# Recognition of a Stress-Response A/B Barrel Protein by a Nanobody

A surface built from helices, strands and a loop presents a mixed chemical problem. Hydrocarbon side chains offer nonpolar contact, exposed backbone groups offer hydrogen bonds, and nearby charges are costly to bury without a partner. The target here, a stress-response A/B barrel domain-containing protein from the Terrabacteria group, posed this problem to a nanobody. All structures and binding outcomes were estimated by computation, and none was measured.

Target sequence: MIRHIVMWRFADKAFGKTKEENMAHVREALLALRGVVPGMTRMEIGCDISHTDMSYDMVLITEFEDAAALEGYRVFPAHKEVQAYVKQVRTARVTVDCEI

Starting nanobody: QVQLQESGGGLVQAGGSLRLSCAASGNTDNIISMGWYRQAPGKERELVASIFSIGLTIYADSVKGRFTISRDNAKNTVYLQMNSLKPEDTAVYYCAAPKLRRDPSTGWWTASDNYWGQGTQVTVSS

The two are predicted to dock like this:
């Protein structure tokens, strides 16, 4: 199984919306993918509580049966639409892919 | 539990229009987004459109400019307006909502499988 972890920082404002509004939209759009992406076995999202200069704002934790399922997620049409939105509202993105 | 009920399917000629409705009932507290999926015979179920709590929408490329998703929050109902219908749009259309849980002690969101409606047939003749 593969664990795919993503963290973002978000702009204070984008598209006339607050950071919190844009984060909520990204969260909603990603959570909606759990029931439709083949081979996805976990989808969880949490928000940062520390708010330090080293902190990111939001974390996504996903798990997949194998590397093919992870690649299927990366190219999944609905996920690509979410990523297009995320690129416009994020200021930073980091990721780790681990075997579990 | 949540129940999703689709309506508005039917037979229509190419170039015509249909409007689908999906009403959510039951414990709808965690229904924050809803969407439409479709499945043609011998094909995988695919996303058509989704709508989220702040009114943002996502559309499949194949329906952009022809289909419009909208929401009536007071009725817990979403609509899919389908214009300029093509024979390739022939499928069973399903309403879906993600099963979400928020842990009140940590604030984490967890998604599991979807709630699904029974489906409504849309048939577009040449």
């Amino acid at each position: 199984m593969i664990r795919h972890i993503v963290m973002w920082r978000f702009a204070d404002k984008a598209f006339g919306k607050t950071k919190e509004e844009n984060m909520a939209h990204v969260r909603e759009a990603l959570l909606a993918l759990r029931g439709v992406v083949p081979g996805m076995t976990r989808m969880e999202i949490g928000c940062d509580i520390s708010h330090t200069d080293m902190s990111y704002d939001m974390v996504l934790i996903t798990e997949f049966e194998d590397a093919a399922a992870l690649e299927g997620y990366r190219v999944f049409p609905a996920h690509k639409e979410v990523q297009a939105y995320v690129k416009q509202v994020r200021t930073a993105r980091v990721t780790v892919d681990c075997e579990i | 539990q949540v129940q999703l009920q689709e309506s508005g399917g039917g037979l229509v000629q190419a170039g015509g229009s249909l409007r689908l409705s999906c009403a959510a009932s039951g414990n709808t507290d965690n229904i924050i987004s809803m969407g439409w999926y479709r499945q043609a015979p011998g094909k995988e179920r695919e996303l058509v459109a989704s709508i989220f709590s702040i009114g943002l929408t996502i559309y499949a490329d194949s329906v952009k400019g022809r289909f419009t998703i909208s929401r009536d929050n007071a009725k817990n109902t979403v609509y899919l307006q389908m214009n300029s219908l093509k024979p390739e749009d022939t499928a069973v259309y399903y309403c879906a909502a993600p099963k979400l849980r928020r842990d009140p002690s940590t604030g984490w969101w967890t998604a599991s499988d979807n709630y699904w409606g029974q489906g409504t047939q849309v048939t577009v003749s040449s």

Residues are numbered sequentially along each chain, not by an antibody convention. In the starting model, the binder's CDR2 loop lay against the target helix bearing H25, E28 and A29, while CDR3 reached across target L31 to the strand bearing M43 to G46. Each mutant was made from the best design so far, called the reference, and compared with it.

## W108F

With W108F, the predicted affinity of the binder for the target fell sharply. Binder W108, in CDR3, had rested against target strand residues E44, I45, G46, V59 and I61, and the mutant could not be placed reliably. A glycine leaves room on a strand surface for a broad ring, and phenylalanine was probably too small to cover the patch as the indole had.

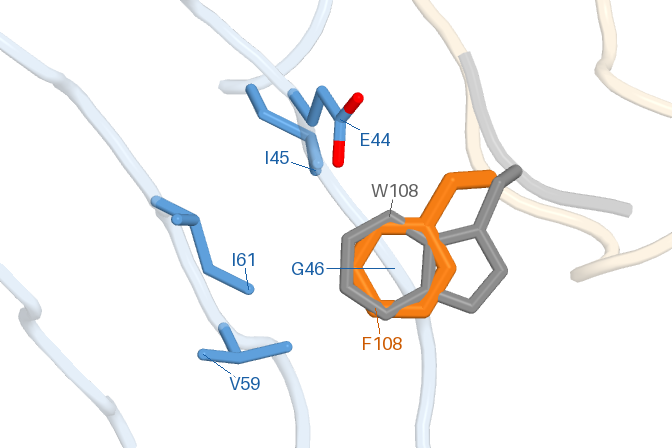
W108F beside target E44, I45, G46, V59 and I61, with the old side chain in gray, the new one in orange and target residues in blue. Only one of the repeated predictions is pictured each time, with dashes for its possible hydrogen bonds; a bond that most other predictions lack is treated as absent in the text.

## A111W

The binder was altered by A111W, and its modelled grip on the target was greatly loosened. Binder A111, in CDR3, had nestled against target L31, R34 and M43 while forming a backbone hydrogen bond with M43. No dependable arrangement emerged with tryptophan. Backbone pairing holds two chains close together, which probably left space for a methyl group but not an indole.

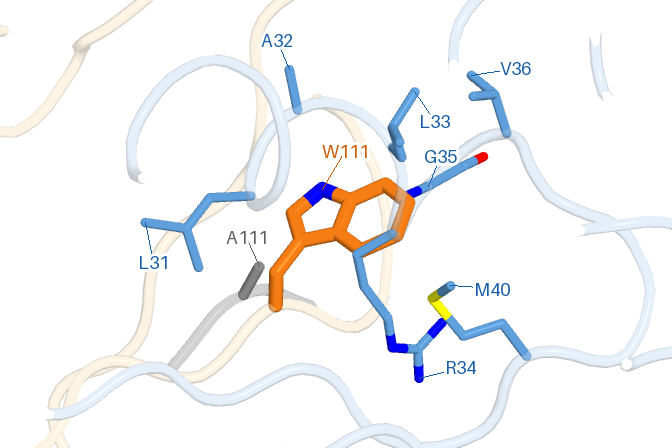
A111W laid onto the earlier design's pose, with target L31, A32, L33, R34, G35, V36 and M40.

## W109Y

The computed interaction between the target and the W109Y variant benefited. Like the tryptophan it replaced in CDR3, tyrosine lay against target R27 and L31 and paired its backbone with I45.

The differences lay elsewhere, because the whole binder shifted. Binder I32 moved from target E28 to L31 and A32, binder F52 also left E28, and framework Y37 exchanged contact with target V36 for a hydrogen bond to the G35 backbone. The smaller ring may have let the nanobody settle onto a more nonpolar part of the helix. This mutant became the reference.

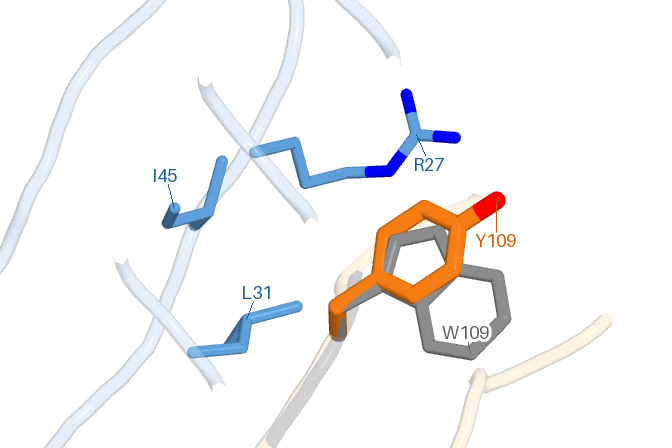
W109Y with target R27, L31 and I45.

## W108F on the W109Y background

With W108F in the new reference, predicted affinity again dropped steeply. W108 had still covered target E44, I45, G46, V59 and I61, and phenylalanine again yielded no trustworthy model of the complex. The same result on both backgrounds suggested that this strand surface called for the larger ring.

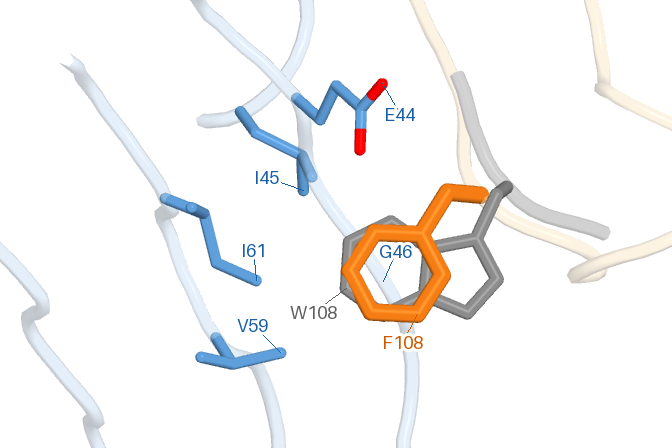
W108F with target E44, I45, G46, V59 and I61.

## L56I

L56I left the binder with a much looser predicted grip. In the reference, CDR2 residue L56 touched target A78 and E81, whereas isoleucine touched H25 in a shifted complex. Binder I32 returned from target L31 and A32 to E28, and binder Y37 lost its bond to G35, undoing much of the rearrangement seen with W109Y. Isoleucine matches leucine in size but branches next to the backbone, a shape that may have fitted poorly here.

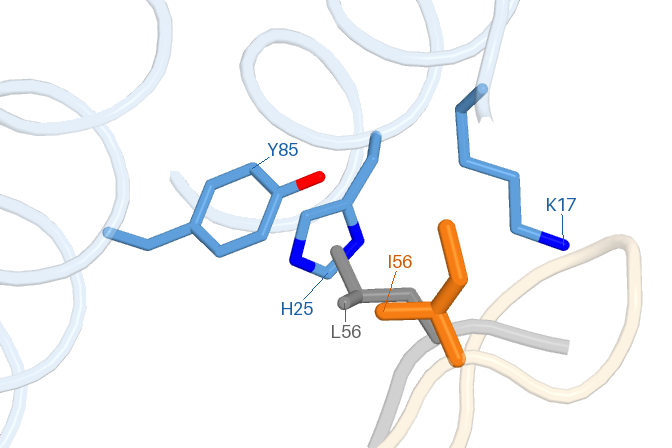
L56I, with the old binder laid onto the new pose, near target K17, H25 and Y85.

## I54N

The modelled interaction of the I54N variant with the target suffered. Binder I54, in CDR2, had leaned on target H25 and A29, while asparagine only grazed K17 and H25. Among other changes, binder L56 lost target A78. The amide probably gave up nonpolar contact with the helix without finding a compensating hydrogen bond.

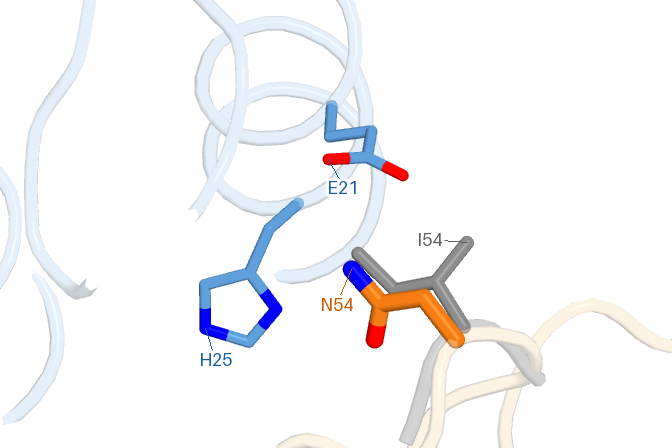
I54N, with the old binder laid onto the new pose, near target E21 and H25.

## N114G

With N114G, computed affinity fell a long way. Binder N114, in CDR3, had only brushed target G35, and glycine made no lasting contact. Binder L56, I58 and Y109 lost their contacts with target A78, V36 and L31, respectively. So slight an original contact hardly explained the outcome, and asparagine may instead have helped to shape the loop.

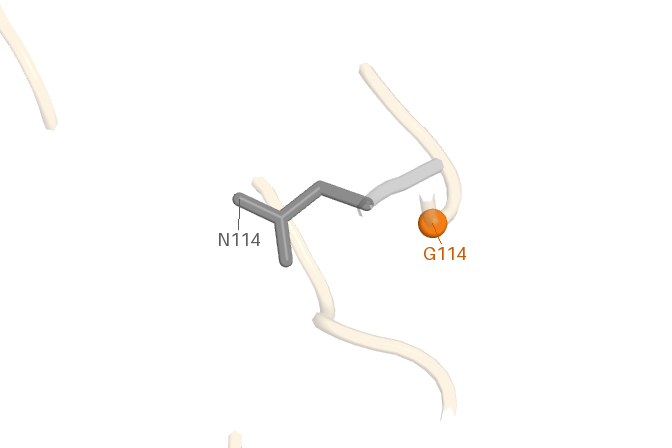
N114G, with the old binder laid onto the new pose and no target residue close enough to be drawn.

## Y109L

The binder was altered by Y109L, and its predicted hold was severely weakened. Y109 had met target R27 and L31 and shared a backbone hydrogen bond with I45, but the leucine mutant had no convincing placement. Since both tryptophan and tyrosine were accommodated, the position seemed to need a flat aromatic face, which suits an arginine as well as a leucine neighbour.

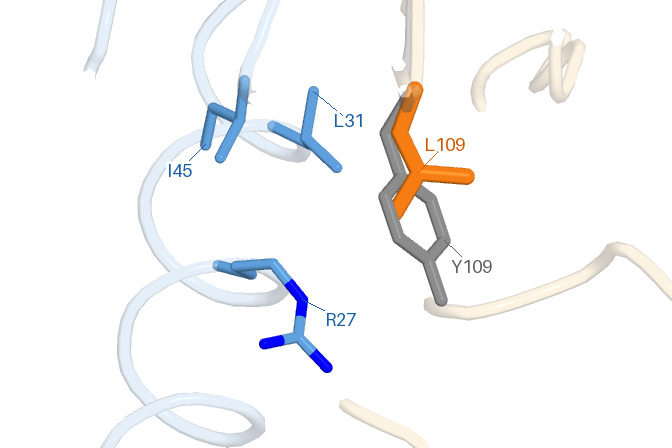
Y109L with target R27, L31 and I45.

## N114D

The predicted interaction between the target and the N114D variant suffered heavily. Aspartate lightly touched target R34 in addition to G35, but the adjacent binder residue D113 lost its salt bridge with R34. Binder A111 also lost side-chain contact with target M43, and L56 with A78. Aspartate is shaped much like asparagine, so the added charge or the missing amide donor may have unsettled the loop.

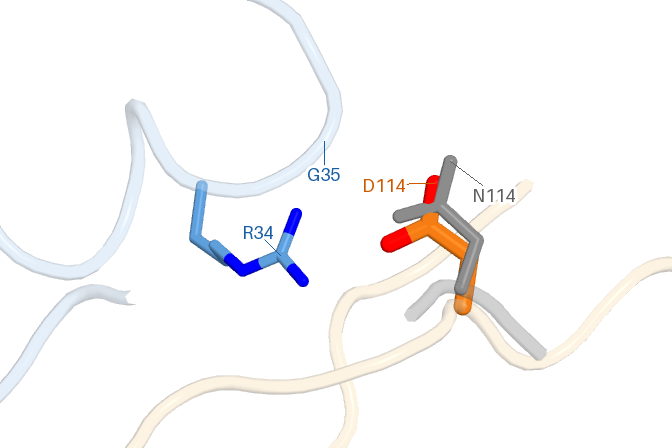
N114D with target R34 and G35.

## S53I

With S53I, modelled affinity declined sharply. Binder S53, in CDR2, had formed a hydrogen bond with target E28, which isoleucine merely skimmed. Other contacts rearranged, with binder F52 leaving target L33 and Y37 losing its bond to G35. A bulky hydrocarbon was probably a poor substitute for a small hydroxyl donor beside a carboxylate.

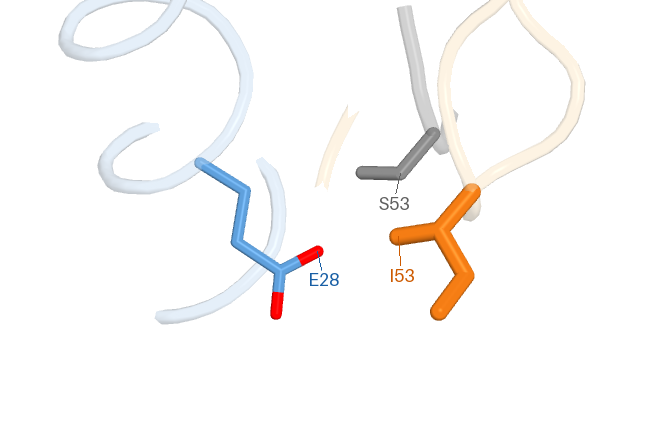
S53I with target E28.

## N114I

N114I greatly loosened the binder's computed grip. The faint contact with target G35 disappeared, as did the hydrogen bonds from binder A111 to target M43 and from binder Y37 to G35. Flexible, acidic and nonpolar replacements had now all fared badly. This was consistent with a role for the neutral amide in organizing CDR3, although the target contacts did not establish one.

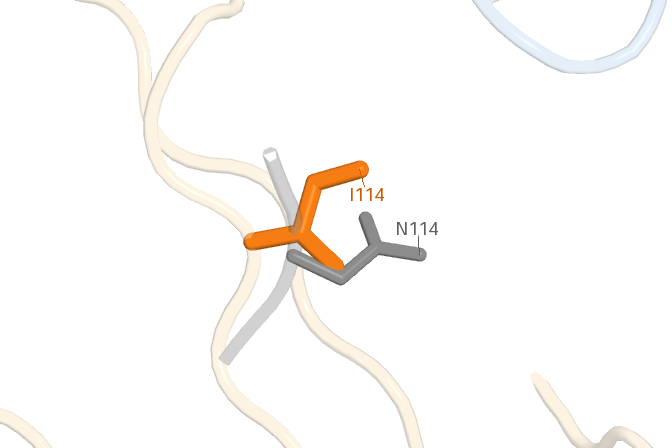
N114I, with the old binder laid onto the new pose and no target residue close enough to be drawn.

## L56F

The predicted interaction suffered in the L56F variant. Where leucine had fitted against target A78 and E81, phenylalanine made only glancing contact with A29 and V82. Together with L56I, this suggested that nonpolar character was not sufficient, and that a rigid ring could not follow the helical surface as leucine did.

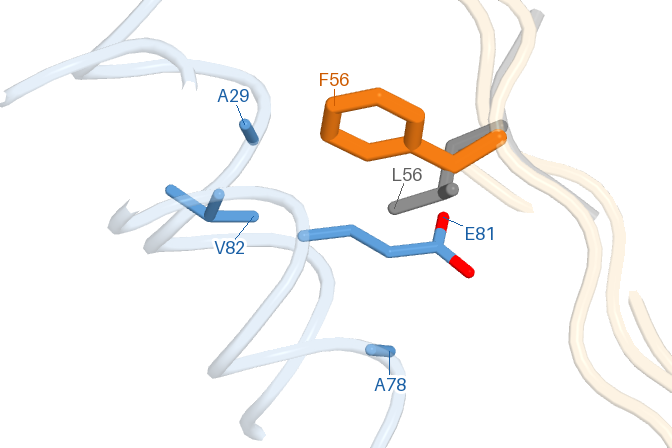
L56F with target A29, A78, E81 and V82.

## S53P

With S53P, predicted affinity fell steeply. The hydrogen bond to target E28 vanished, and proline kept no persistent contact. Binder I54 also lost target A29, while L47 and I58 lost V36. Proline may have distorted CDR2, but the simplest reading of both serine replacements was that E28 needed a donor.

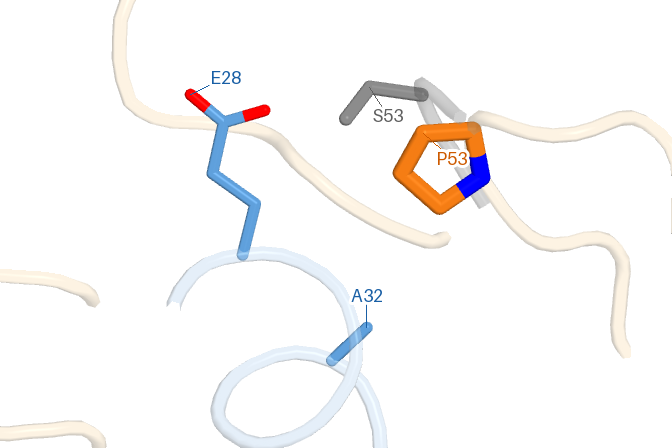
S53P with target E28 and A32.

## P98K

The binder was altered by P98K, and its modelled grip was tightened. Binder P98, near the start of CDR3, had made only marginal contact with target A32 and G35. Lysine formed a hydrogen bond to the backbone of target R34, and binder T110 gained one to the backbone of M43.

Binder I32 regained target E28, while the Y37 bond to G35 and the contacts of L47 with V36 and L56 with A78 were lost. The new hydrogen bonds apparently outweighed these losses, plausibly because a long donor could reach a loop carbonyl that proline could not engage. The mutant, W109Y+P98K, became the reference.

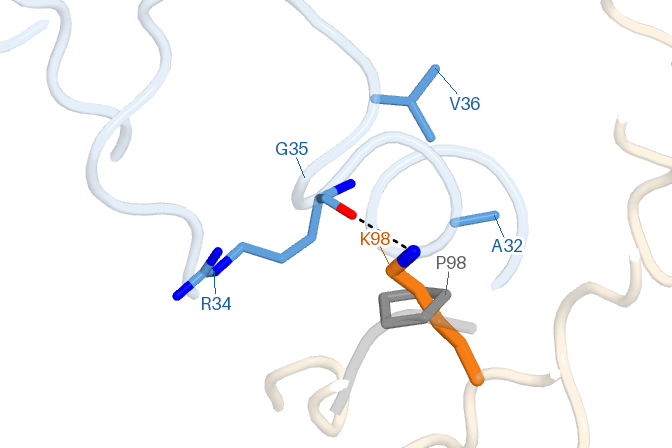
P98K with target A32, R34, G35 and V36.

## L56M

The computed interaction between the target and the L56M variant was essentially unaffected. Leucine now touched target E81, and methionine kept that contact while adding V82. Its flexible chain probably adapted to the surface better than isoleucine or phenylalanine had on the earlier background. With no clear advantage, the mutation was not carried forward.

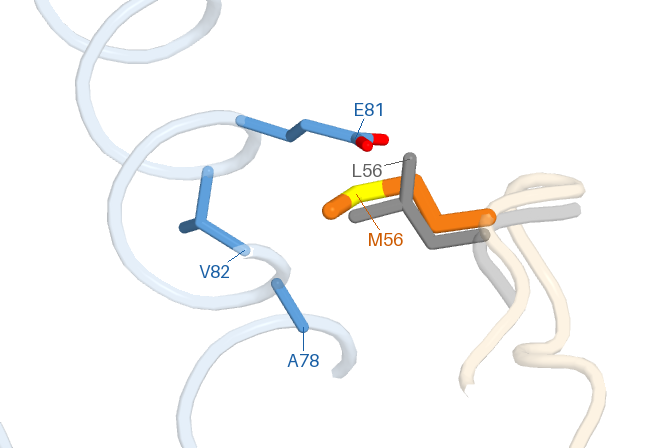
L56M with target A78, E81 and V82.

## S112D

With S112D, predicted affinity stayed about where it was. Binder S112, in CDR3, had no stable target contact, and aspartate only brushed target R34 without forming a salt bridge. Binder L100 gained contact with target L31. An exposed charge near an opposite one evidently contributed little, and serine was retained.

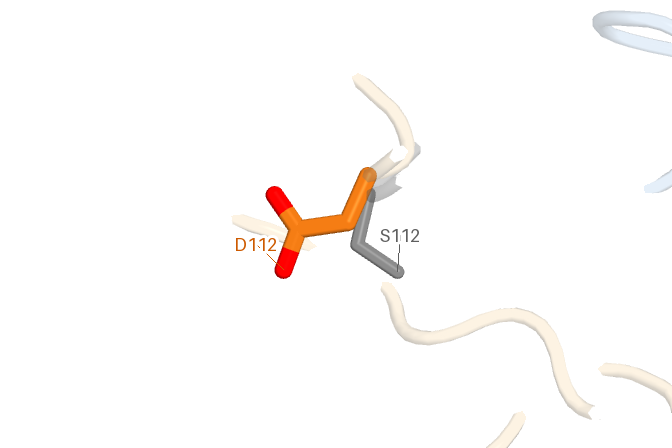
S112D, with no target residue close enough to be drawn.

## K99V

K99V left the binder's modelled grip much as it was. Neither lysine nor valine at this CDR3 position engaged the target consistently, although binder L56 recovered contact with target A78. Unlike neighbouring K98, this lysine appeared to contribute little to recognition. The reference was unchanged.

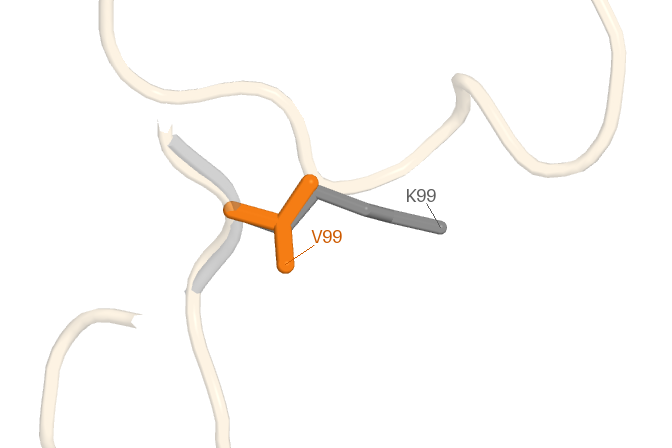
K99V, with no target residue close enough to be drawn.

## What the target asked of a binder

The best design was W109Y+P98K, which had a confidently modelled interface and was predicted to bind far better than the starting nanobody.

Final nanobody: QVQLQESGGGLVQAGGSLRLSCAASGNTDNIISMGWYRQAPGKERELVASIFSIGLTIYADSVKGRFTISRDNAKNTVYLQMNSLKPEDTAVYYCAAKKLRRDPSTGWYTASDNYWGQGTQVTVSS

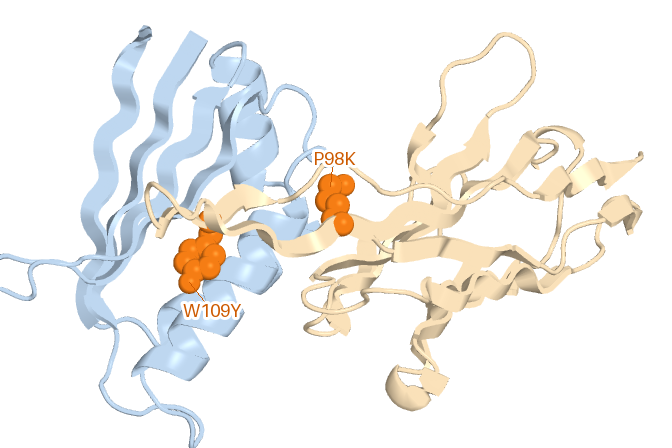
The final complex, with the target in pale blue, the binder in pale orange and the side chains at 98 and 109 as orange spheres.

In CDR3, the predictions favored tryptophan at 108 over the target strands and an aromatic residue at 109, preferably tyrosine, beside target R27 and backbone-paired with I45. They favored a small residue at 111 against target L31 and R34, and lysine at 98 to reach the R34 backbone, with binder T110 bonding to target M43. Asparagine at 114 was preferred to every replacement tried, despite scant direct contact.

Along the helices, the models favored serine at 53 as a donor to target E28, nonpolar isoleucine at 54 against A29, and leucine or methionine at 56 beside E81. Binder I32, F52 and I58 supplied further nonpolar contact but were not varied, while positions 99 and 112 tolerated the changes tried.

The predictions argued against shrinking the ring at 108, removing it at 109, adding bulk at 111 or replacing the amide at 114. In CDR2, they disfavored losing the donor at 53, making 54 polar, and placing a ring or a branch next to the backbone at 56.